# Swapping antibody side chains against a HigA antidote protein

Our target was a HigA family addiction module antidote protein from Nostocales. The site combined its amino-terminal loop, an acidic helix and a nearby hydrophobic patch.

The target sequence: MIEITRTFTPDWVSPPGDTIADLLEERDWTQAQLADRLGYTEKHISLLINGKAPINEETALKLERVLGSTAAFWLSREAQYRAHLAQREEETGLSQVQ

The starting antibody Fv: VH: QVQLQESGPGLVKPSETLSLTCTVSGGSFSSRSRQYGWIRQPPGKGLEWIGSIYASGSTYYNPSLKSRVTISVDTSKNQFSLKMNSMTAADTAVYYCARASILGLNGYGQTIIYAFVYWGQGTLVTVSS VL: QSALTQPPSVSGAPGQRVAISCTGSSANIGARYDVHWYQQLPRTAPKLLIYGSSNRPSGVPDRFSGSQSGTSASLVITGLQPEDEADYFCQSYDDSLKADVFGTGTKVTVL

Folding the sequences together gives this model.
């Protein structure tokens, strides 16, 4: 696999909602415009960006079509973020035991 | 849209501490992964990265400067700051603040490309008695 | 000693082609990190010109192009214009230094 990147990941993975918000800012799109292009309500878009709605297979395909990249990227980012959150919760639980 | 403005003193005495603030307007600090940086340029010379901070609070510093640099962020004020101790004449430079922005995803969606898109106008800091 | 080395200056007449090299190492460009290019007009802040080694932001003319191969990168300006007279800096990440690094800079003079 050939990979070219400059990245920031010192101790956590960026949530996929942050990536969506960053792309909206770059393209000067509103959440309403994204909702319209994805065929979702504005409320659902807000839930996706804030991490309260999951990125499932259907959403990943829509994100690929509208924002770019691949459905696999979006699903992988969702899984990586959830794994990161679970790891942080385990570390916090160990601290509370002490 | 997004604008950055440096503020702070233009003259610092040798051995004292430089303190600069960058105010960001027209954008949000809500993305925790967004990088904010300080870059300097001595007169007639090239650019040197001093360090970066993310809205999450995570910091990264140029190893050659790390012992005397602190970068902090105040998301409630849309500001980030630079403190540099023990200033010398060699630290005379134009100091820029900058913000990275996402510019694309690679063709297979495996890497996010960020670069410093937004820059302040720069502020000259002179270290002199 | 700079991690990314550029020629100090290049020049050309209007309409000509100039190329600016950015020579790195296995710790930066050779480790396949992206190369970005910035244009700095006199007494102004740097402006992003090329990102991800070869992509142009909106508003950058197609006479500017970038490429990356091995441990080096190149910025090419075709159809050189008087307004292209500026300093040009490459940028990448260096694994050995754990730092962002800028190239030494190249002054482009339009004759």
């Amino acid at each position: 696999m050939i990979e070219i990147t400059r990245t920031f990941t010192p101790d956590w993975v960026s949530p996929p909602g942050d990536t969506i918000a960053d792309l909206l800012e770059e393209r000067d799109w509103t959440q309403a415009q994204l909702a319209d292009r994805l065929g979702y309500t504005e409320k659902h878009i807000s839930l996706l960006i804030n991490g309260k709605a999951p990125i499932n297979e259907e959403t990943a395909l829509k994100l690929e079509r509208v924002l770019g990249s691949t459905a696999a990227f979006w699903l992988s980012r969702e899984a990586q973020y959830r794994a990161h959150l679970a790891q942080r919760e385990e570390e916090t639980g160990l601290s509370q035991v002490q | 849209q997004v604008q950055l403005q440096e503020s702070g003193p233009g003259l610092v005495k040798p051995s004292e501490t430089l303190s600069l603030t960058c105010t960001v307007s027209g954008g949000s600090f809500s993305s925790r992964s967004r990088q904010y940086g300080w870059i300097r340029q001595p007169p007639g010379k090239g650019l040197e990265w001093i360090g970066s901070i993310y809205a999450s609070g995570s910091t990264y510093y140029n190893p050659s400067l790390k012992s005397r640099v602190t970068i902090s962020v105040d998301t409630s004020k849309n500001q980030f700051s630079l403190k540099m101790n023990s200033m010398t004449a060699a630290d005379t430079a134009v100091y820029y603040c900058a913000r990275a922005s996402i510019l694309g995803l690679n063709g297979y969606g495996q890497t996010i490309i960020y670069a410093f898109v937004y820059w302040g106008q720069g502020t000259l800091v002179t270290v002199s008695s | 000693q700079s991690a990314l080395t550029q020629p100090p200056s290049v020049s050309g007449a209007p309409g000509q082609r100039v190329a600016i090299s950015c020579t790195g190492s296995s710790a930066n460009i050779g480790a396949r990190y992206d190369v970005h290019w910035y244009q700095q007009l006199p007494r102004t802040a740097p402006k992003l010109l090329i990102y991800g080694s070869s992509n142009r932001p909106s508003g950058v003319p197609d006479r500017f192009s970038g490429s990356q191969s091995g441990t080096s990168a190149s910025l090419v300006i075709t159809g050189l214009q008087p307004e292209d007279e500026a300093d040009y800096f490459c940028q990448s990440y260096d694994d050995s230094l754990k730092a962002d690094v800028f190239g030494t800079g190249t002054k482009v003079t339009v004759l």

Residues were numbered sequentially along each chain. At the start, heavy-chain Arg34 and Arg99 formed salt bridges with the acidic helix, while heavy-chain Leu105 and Ile112 lay against target Phe73.

Every structure and outcome here was computed, and none was confirmed by experiment. In each round, a script applied several swaps to the baseline, the best design so far.

## Heavy-chain asparagine in place of Leu103 and phenylalanine in place of Thr111; light-chain aspartate in place of Tyr93

Relative to the baseline, these swaps weakened the predicted association. The original residues had made little or no contact, and the variant could not be placed reliably, so the cause stayed unclear.

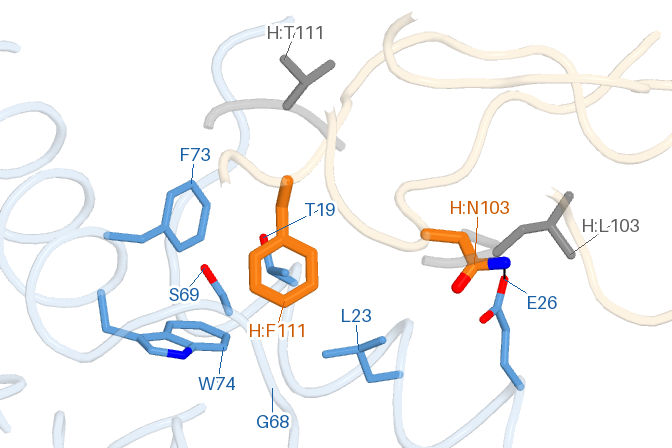
Heavy-chain Asn103 and Phe111 are shown with target Leu23, Glu26 and Phe73, with old side chains gray, new ones orange and target residues blue. Dashes in these pictures mark polar contacts in a single prediction; some don't hold up in repeat predictions, and the text doesn't count them.

## Heavy-chain serine in place of Gly109 and histidine in place of Tyr118; light-chain aspartate in place of Tyr33

The predicted effect on binding was favorable, and this became the baseline. None of the new residues held a steady contact, and light-chain position 33 gave up its packing against target Arg6. The benefit may have been indirect: heavy-chain Ser58 gained a hydrogen bond to target Trp12, and heavy-chain Leu105 reached target Trp74.

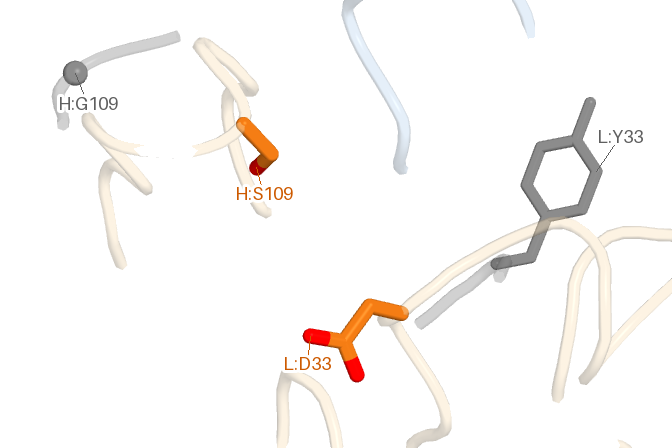
Light-chain Asp33 and heavy-chain Ser109 are shown, with no target residue close enough to draw.

## Heavy-chain glutamine in place of Tyr60 and leucine in place of Ile112; light-chain arginine in place of Asp34

Predicted affinity turned out lower. Glutamine lost the tyrosine's packing against target Phe8, and heavy-chain Ser58 lost its new hydrogen bond. Leucine kept target Phe73 but traded Arg77 for Ile4, while arginine only grazed target Glu3. Losing the aromatic contact plausibly contributed.

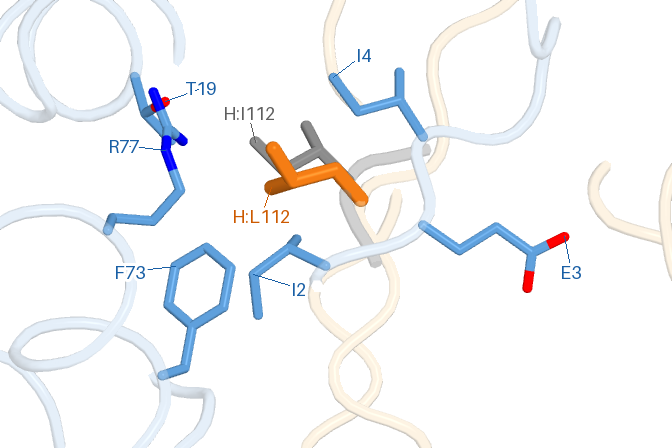
Heavy-chain Leu112 is shown with target Ile4, Phe73 and Arg77.

## Heavy-chain valine in place of Ile102, tryptophan in place of Gly107 and proline in place of Ile112

Against the baseline, the modelled association weakened, and no dependable pose emerged. The isoleucines had covered target Asp22, Leu23, Phe73 and Arg77. Shortening one and putting a rigid proline at the other may have disturbed that fit.

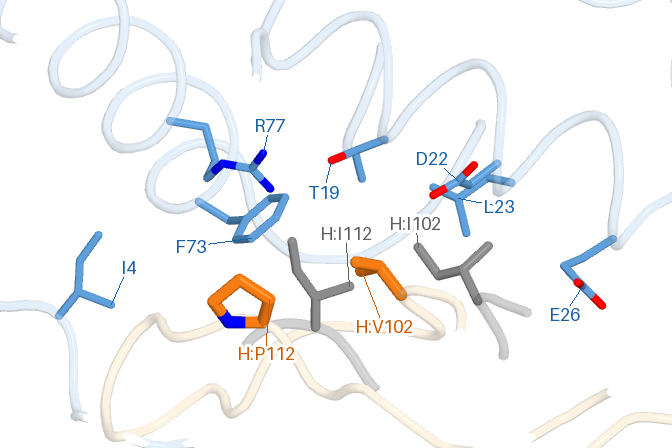
Heavy-chain Pro112 and Val102 are shown with target Asp22, Leu23 and Phe73.

## Heavy-chain phenylalanine in place of Tyr54, tyrosine in place of Ile102 and tyrosine in place of Phe116

The computed effect on binding was strongly unfavorable, with the pose uncertain. Tyr54 had rested on target Trp12, and Ile102 on target Asp22 and Leu23, where a ring may have been too bulky.

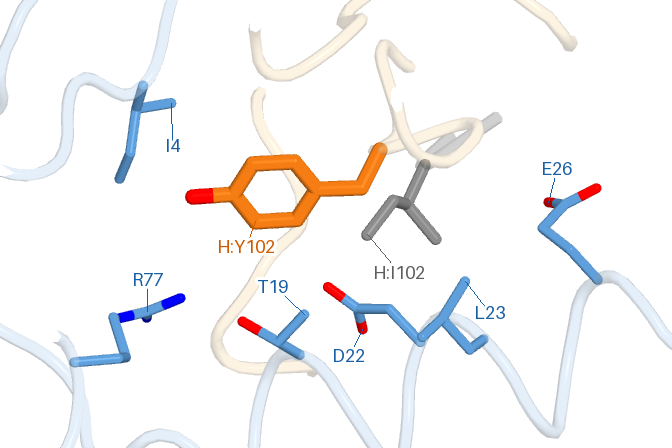
Heavy-chain Tyr102 is shown with target Asp22, Leu23 and Glu26.

## Heavy-chain leucine in place of Asn106, valine in place of Ile112 and aspartate in place of Tyr114

Expected affinity came out far lower, without a trustworthy pose. Tyr114 had hydrogen-bonded to target Asp22, a partner that aspartate would tend to repel.

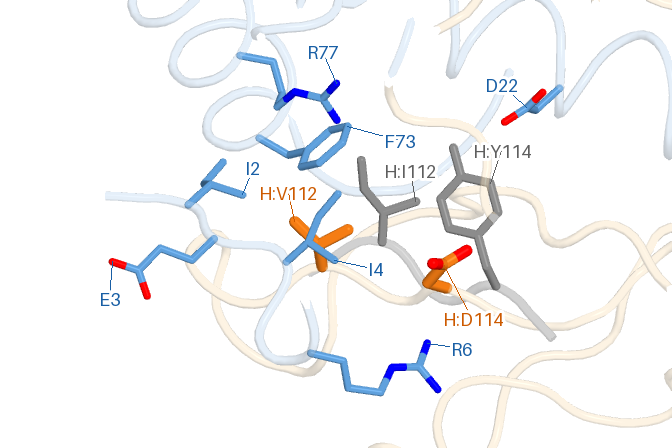
Heavy-chain Val112 and Asp114 are shown with target Asp22, Phe73 and Arg77.

## Heavy-chain serine in place of Arg99, arginine in place of Ile102 and valine in place of Thr111

These swaps greatly weakened the predicted association and left the pose unresolved. Serine could not replace the salt bridge to target Glu25, and arginine probably suited target Leu23 less well than isoleucine had.

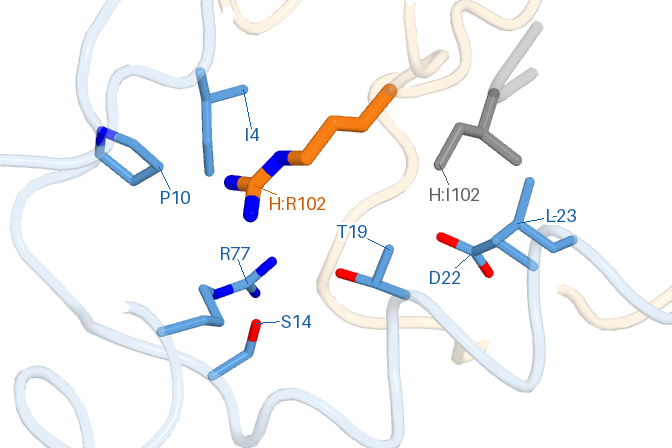
Heavy-chain Arg102 is shown with target Thr19, Asp22 and Leu23.

## Heavy-chain arginine in place of Tyr60 and glutamine in place of Phe116; light-chain valine in place of Asp100

The modelled effect on binding was sharply unfavorable, and the placement was unreliable. Of the three, only Tyr60 had made steady contact, against target Phe8, which again suggested that its ring mattered.

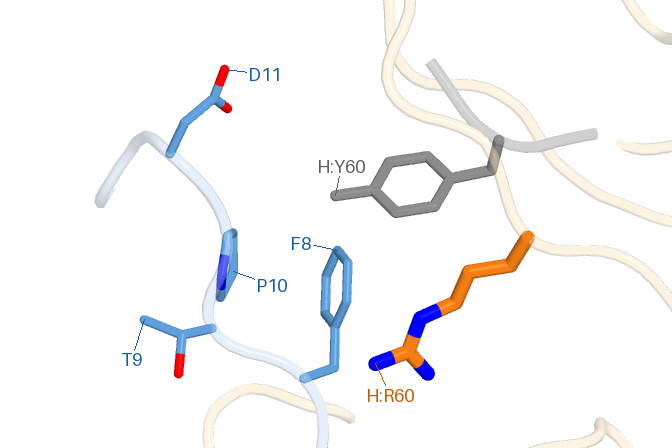
Heavy-chain Arg60 is shown with target Phe8, Pro10 and Asp11.

## Heavy-chain threonine in place of Ser28 and leucine in place of Ile112; light-chain serine in place of Asp34

Computed affinity fell, and the pose was doubtful. Ser28 had made a backbone hydrogen bond to target Glu25, and Ile112 had lain against target Phe73 and Arg77. The contacts did not explain why such modest changes hurt.

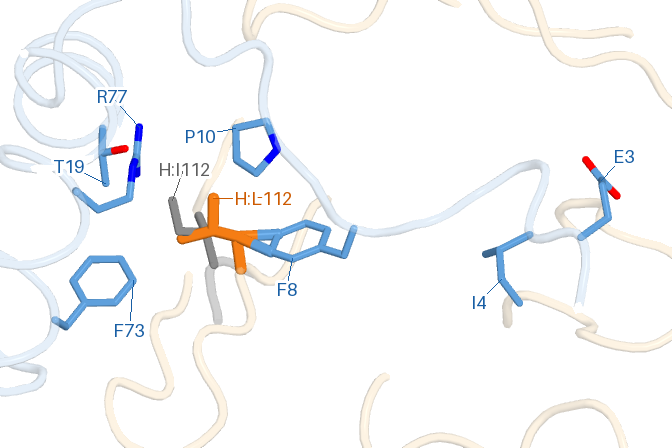
Heavy-chain Leu112 is shown with target Ile4, Phe73 and Arg77.

## Heavy-chain leucine in place of Gln35, threonine in place of Ser101, serine in place of Ala115 and proline in place of Phe116

The predicted association was much weaker than the baseline's, with no convincing pose. Only Ser101 had even brushed the target, at Glu26, so the trouble may have been loop shape, perhaps through the proline.

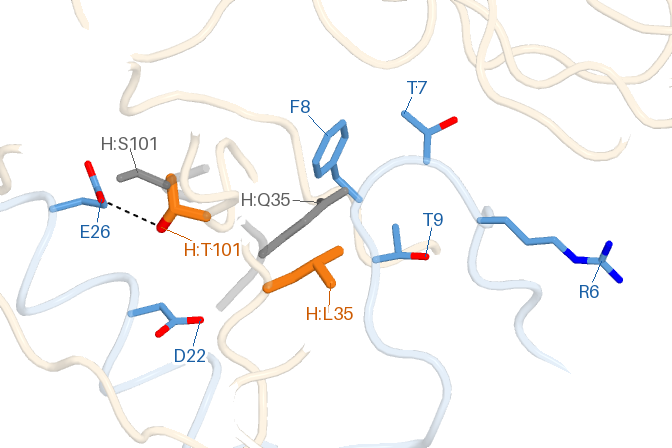
Heavy-chain Thr101 and Leu35 are shown with target Phe8, Asp22 and Glu26.

## Heavy-chain glycine in place of Ser28, aspartate in place of Ser33, phenylalanine in place of Ile113 and leucine in place of Phe116

The expected effect on binding was favorable, giving a new baseline. Position 33 moved its hydrogen bond from target Asp22 to Ser14, though its charge sat close to target Asp18 and Asp22. Heavy-chain Gln110 gained packing on target Phe73, while positions 113 and 116 made no steady contact. The gains apparently outweighed the lost hydrogen bonds from heavy-chain Ser28 and Ser58.

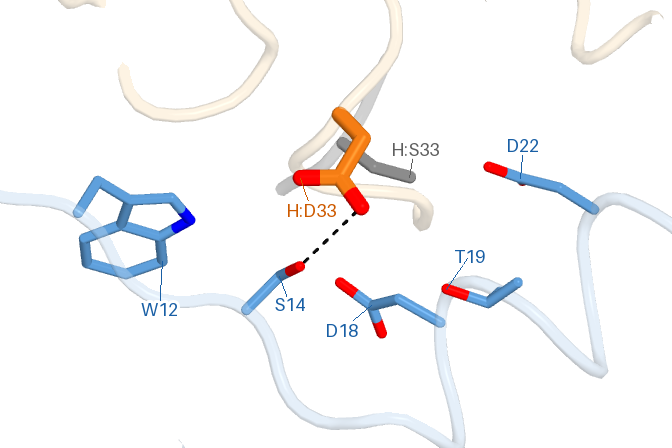
Heavy-chain Asp33 is shown with target Ser14, Asp18 and Asp22.

## Heavy-chain serine in place of Asp33, valine in place of Ile112 and tyrosine in place of His118; light-chain alanine in place of Asp34

Modelled affinity turned out far lower. Valine gained backbone hydrogen bonds with target Glu3 and Thr5, and alanine packed against Thr5. However, the target's Ser14 and Asp18 lost hydrogen bonds, and its Trp74 and Arg77 lost packing. Those losses seemed to matter more.

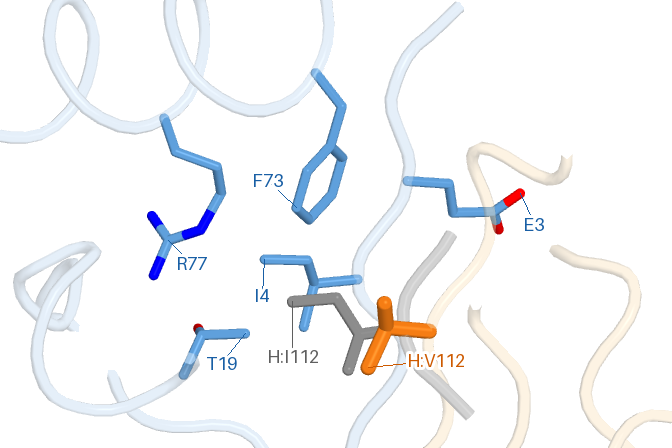
Heavy-chain Val112 is shown with target Glu3, Ile4 and Phe73.

## Heavy-chain tyrosine in place of Arg32 and isoleucine in place of Gln35; light-chain serine in place of Asp34

The computed association weakened greatly, and no reliable pose remained. Arg32 had lain against target Trp12 and Pro15 while forming a salt bridge with Asp18. Tyrosine could offer packing but lacked that charge.

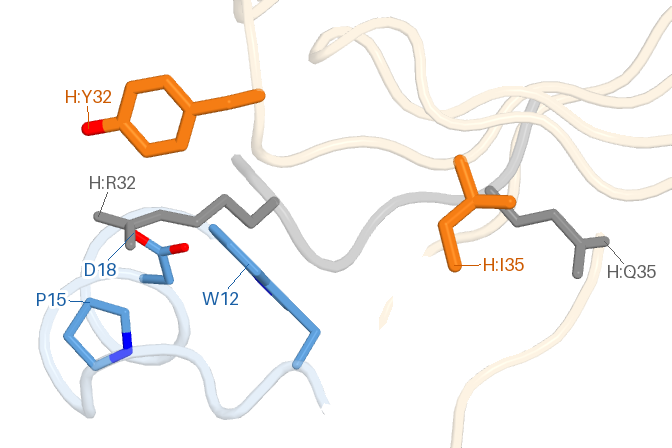
Heavy-chain Tyr32 and Ile35 are shown with target Trp12, Pro15 and Asp18.

## Heavy-chain tyrosine in place of Gly27, serine in place of Tyr60, phenylalanine in place of Leu105 and tyrosine in place of Gly107

The predicted effect on binding was heavily unfavorable. All three new rings found packing, with Phe105 spreading to target Thr19, Leu23 and Gly68. Yet Ser60 made no steady contact, heavy-chain Gln110 left target Phe73, and heavy-chain Ile112 left target Arg77. The added bulk may have displaced its neighbors.

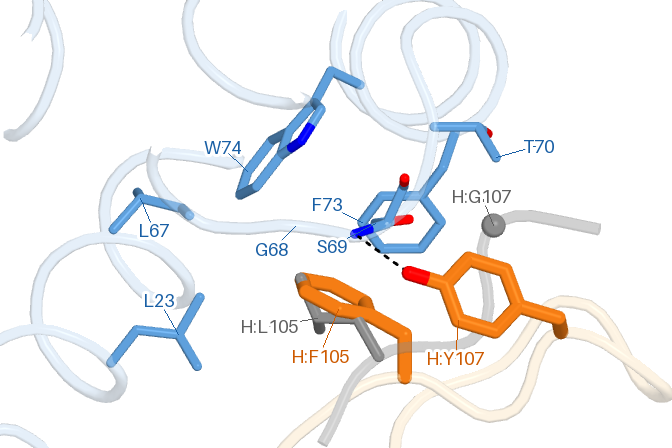
Heavy-chain Phe105 and Tyr107 are shown with target Ser69, Phe73 and Trp74.

## Heavy-chain tryptophan in place of Arg99, leucine in place of Ser101, glycine in place of Leu105 and threonine in place of Ile112

Expected affinity dropped. The pose shifted, the salt bridge from position 99 to target Glu25 vanished, and glycine gave up leucine's packing on target Ser69, Phe73 and Trp74. New contacts, including Leu101 against target Asp22, apparently did not compensate.

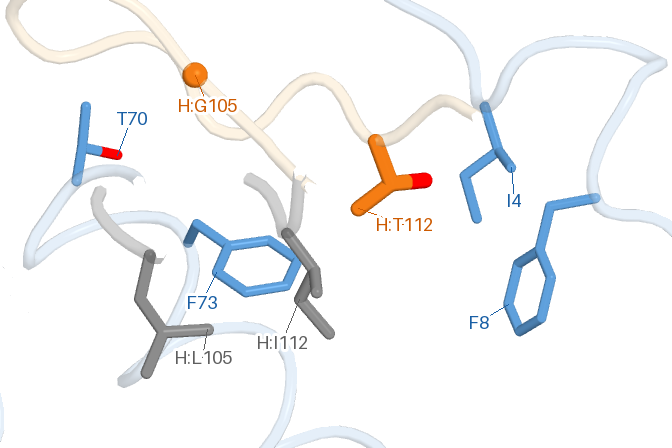
Heavy-chain Thr112 and Gly105 are shown with target Ile4, Thr70 and Phe73.

## Heavy-chain asparagine in place of Arg32, glutamate in place of Arg99 and threonine in place of Ile112

Relative to the baseline, the modelled association was far weaker, and the pose was uncertain. The arginines had paired with target Asp18 and Glu25. Removing both and adding a negative charge probably suited the acidic helix poorly.

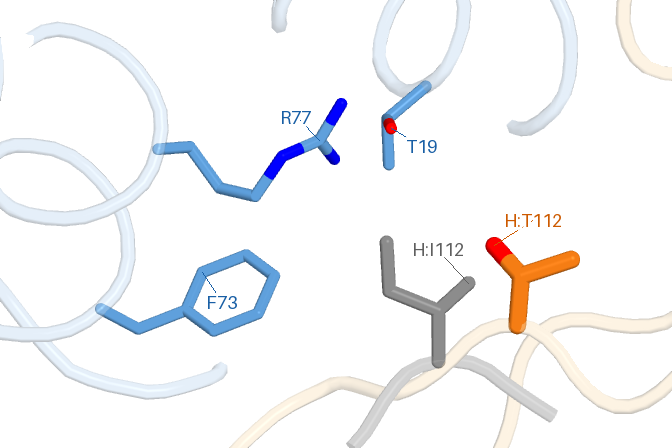
Heavy-chain Thr112 is shown with target Thr19, Phe73 and Arg77.

## Heavy-chain threonine in place of Ser31, serine in place of Asp33, leucine in place of Asn106 and glycine in place of Gln110

The computed effect on binding was strongly unfavorable, with no credible placement. Ser31 and Asp33 had hydrogen-bonded to target Asp22 and Ser14, respectively, and Gln110 had covered target Phe73. Disturbing any of these could have contributed.

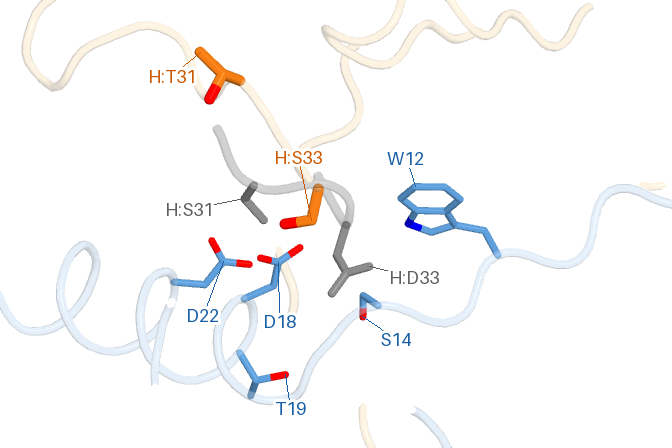
Heavy-chain Ser33 and Thr31 are shown with target Ser14, Asp18 and Asp22.

## Heavy-chain serine in place of Gly28 and glycine in place of Ala55; light-chain tyrosine in place of Asp34

Predicted affinity turned out far higher, and the swaps were kept. Tyrosine packed against target Arg6 and Thr7, where aspartate had made no steady contact; its broad ring plausibly suited that stretch. Ser28 restored the backbone hydrogen bond to target Glu25, while Gly55 made no steady contact. Heavy-chain Asp33 and Ser58 gained hydrogen bonds to target Trp12 and Asp11, respectively, although heavy-chain Ile112 left target Arg77.

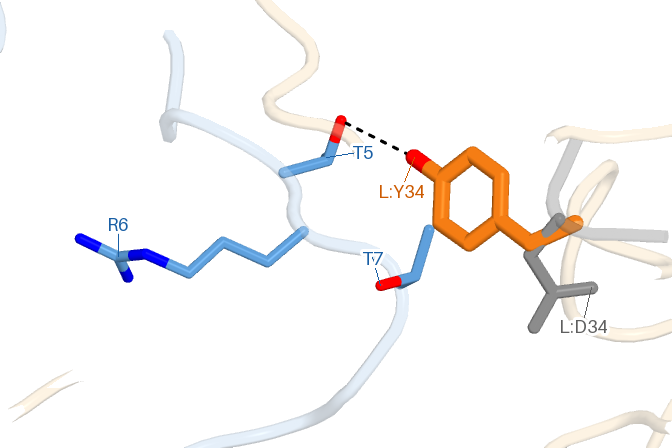
Light-chain Tyr34 is shown with target Thr5, Arg6 and Thr7.

## What this target wanted

That last design was the best overall, with a confidently modelled interface and far stronger predicted binding than the start.

Its sequence: VH: QVQLQESGPGLVKPSETLSLTCTVSGGSFSSRDRQYGWIRQPPGKGLEWIGSIYGSGSTYYNPSLKSRVTISVDTSKNQFSLKMNSMTAADTAVYYCARASILGLNGYSQTIFYALVHWGQGTLVTVSS VL: QSALTQPPSVSGAPGQRVAISCTGSSANIGARDYVHWYQQLPRTAPKLLIYGSSNRPSGVPDRFSGSQSGTSASLVITGLQPEDEADYFCQSYDDSLKADVFGTGTKVTVL

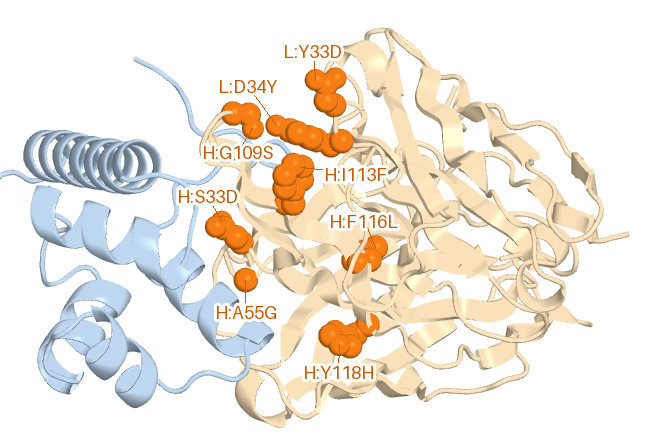
The final complex is shown with the target pale blue, the binder pale orange and side chains that differ from the start as orange spheres.

Because swaps always came in groups, no single one could claim the credit. Along the target's acidic helix, the predictions favored heavy-chain arginines at 32, 34 and 99, facing Asp18, Asp22 and Glu25, with heavy-chain Ser31 and Tyr114 donating hydrogen bonds to Asp22. Around target Leu23, Phe73 and Trp74, they favored aliphatic side chains: heavy-chain Ile102, Leu105 and Ile112.

Against the target's amino-terminal loop, they favored tyrosines at heavy-chain 54 and 60 and light-chain 34 and 93. Heavy-chain Gln110 and Ile112 paired with that loop's backbone, and heavy-chain Asp33 formed a salt bridge with target Arg6.

The predictions argued against stripping charge from the helix-facing arginines, removing the ring at heavy-chain 60, or resizing the aliphatic residues, even when new contacts appeared in exchange.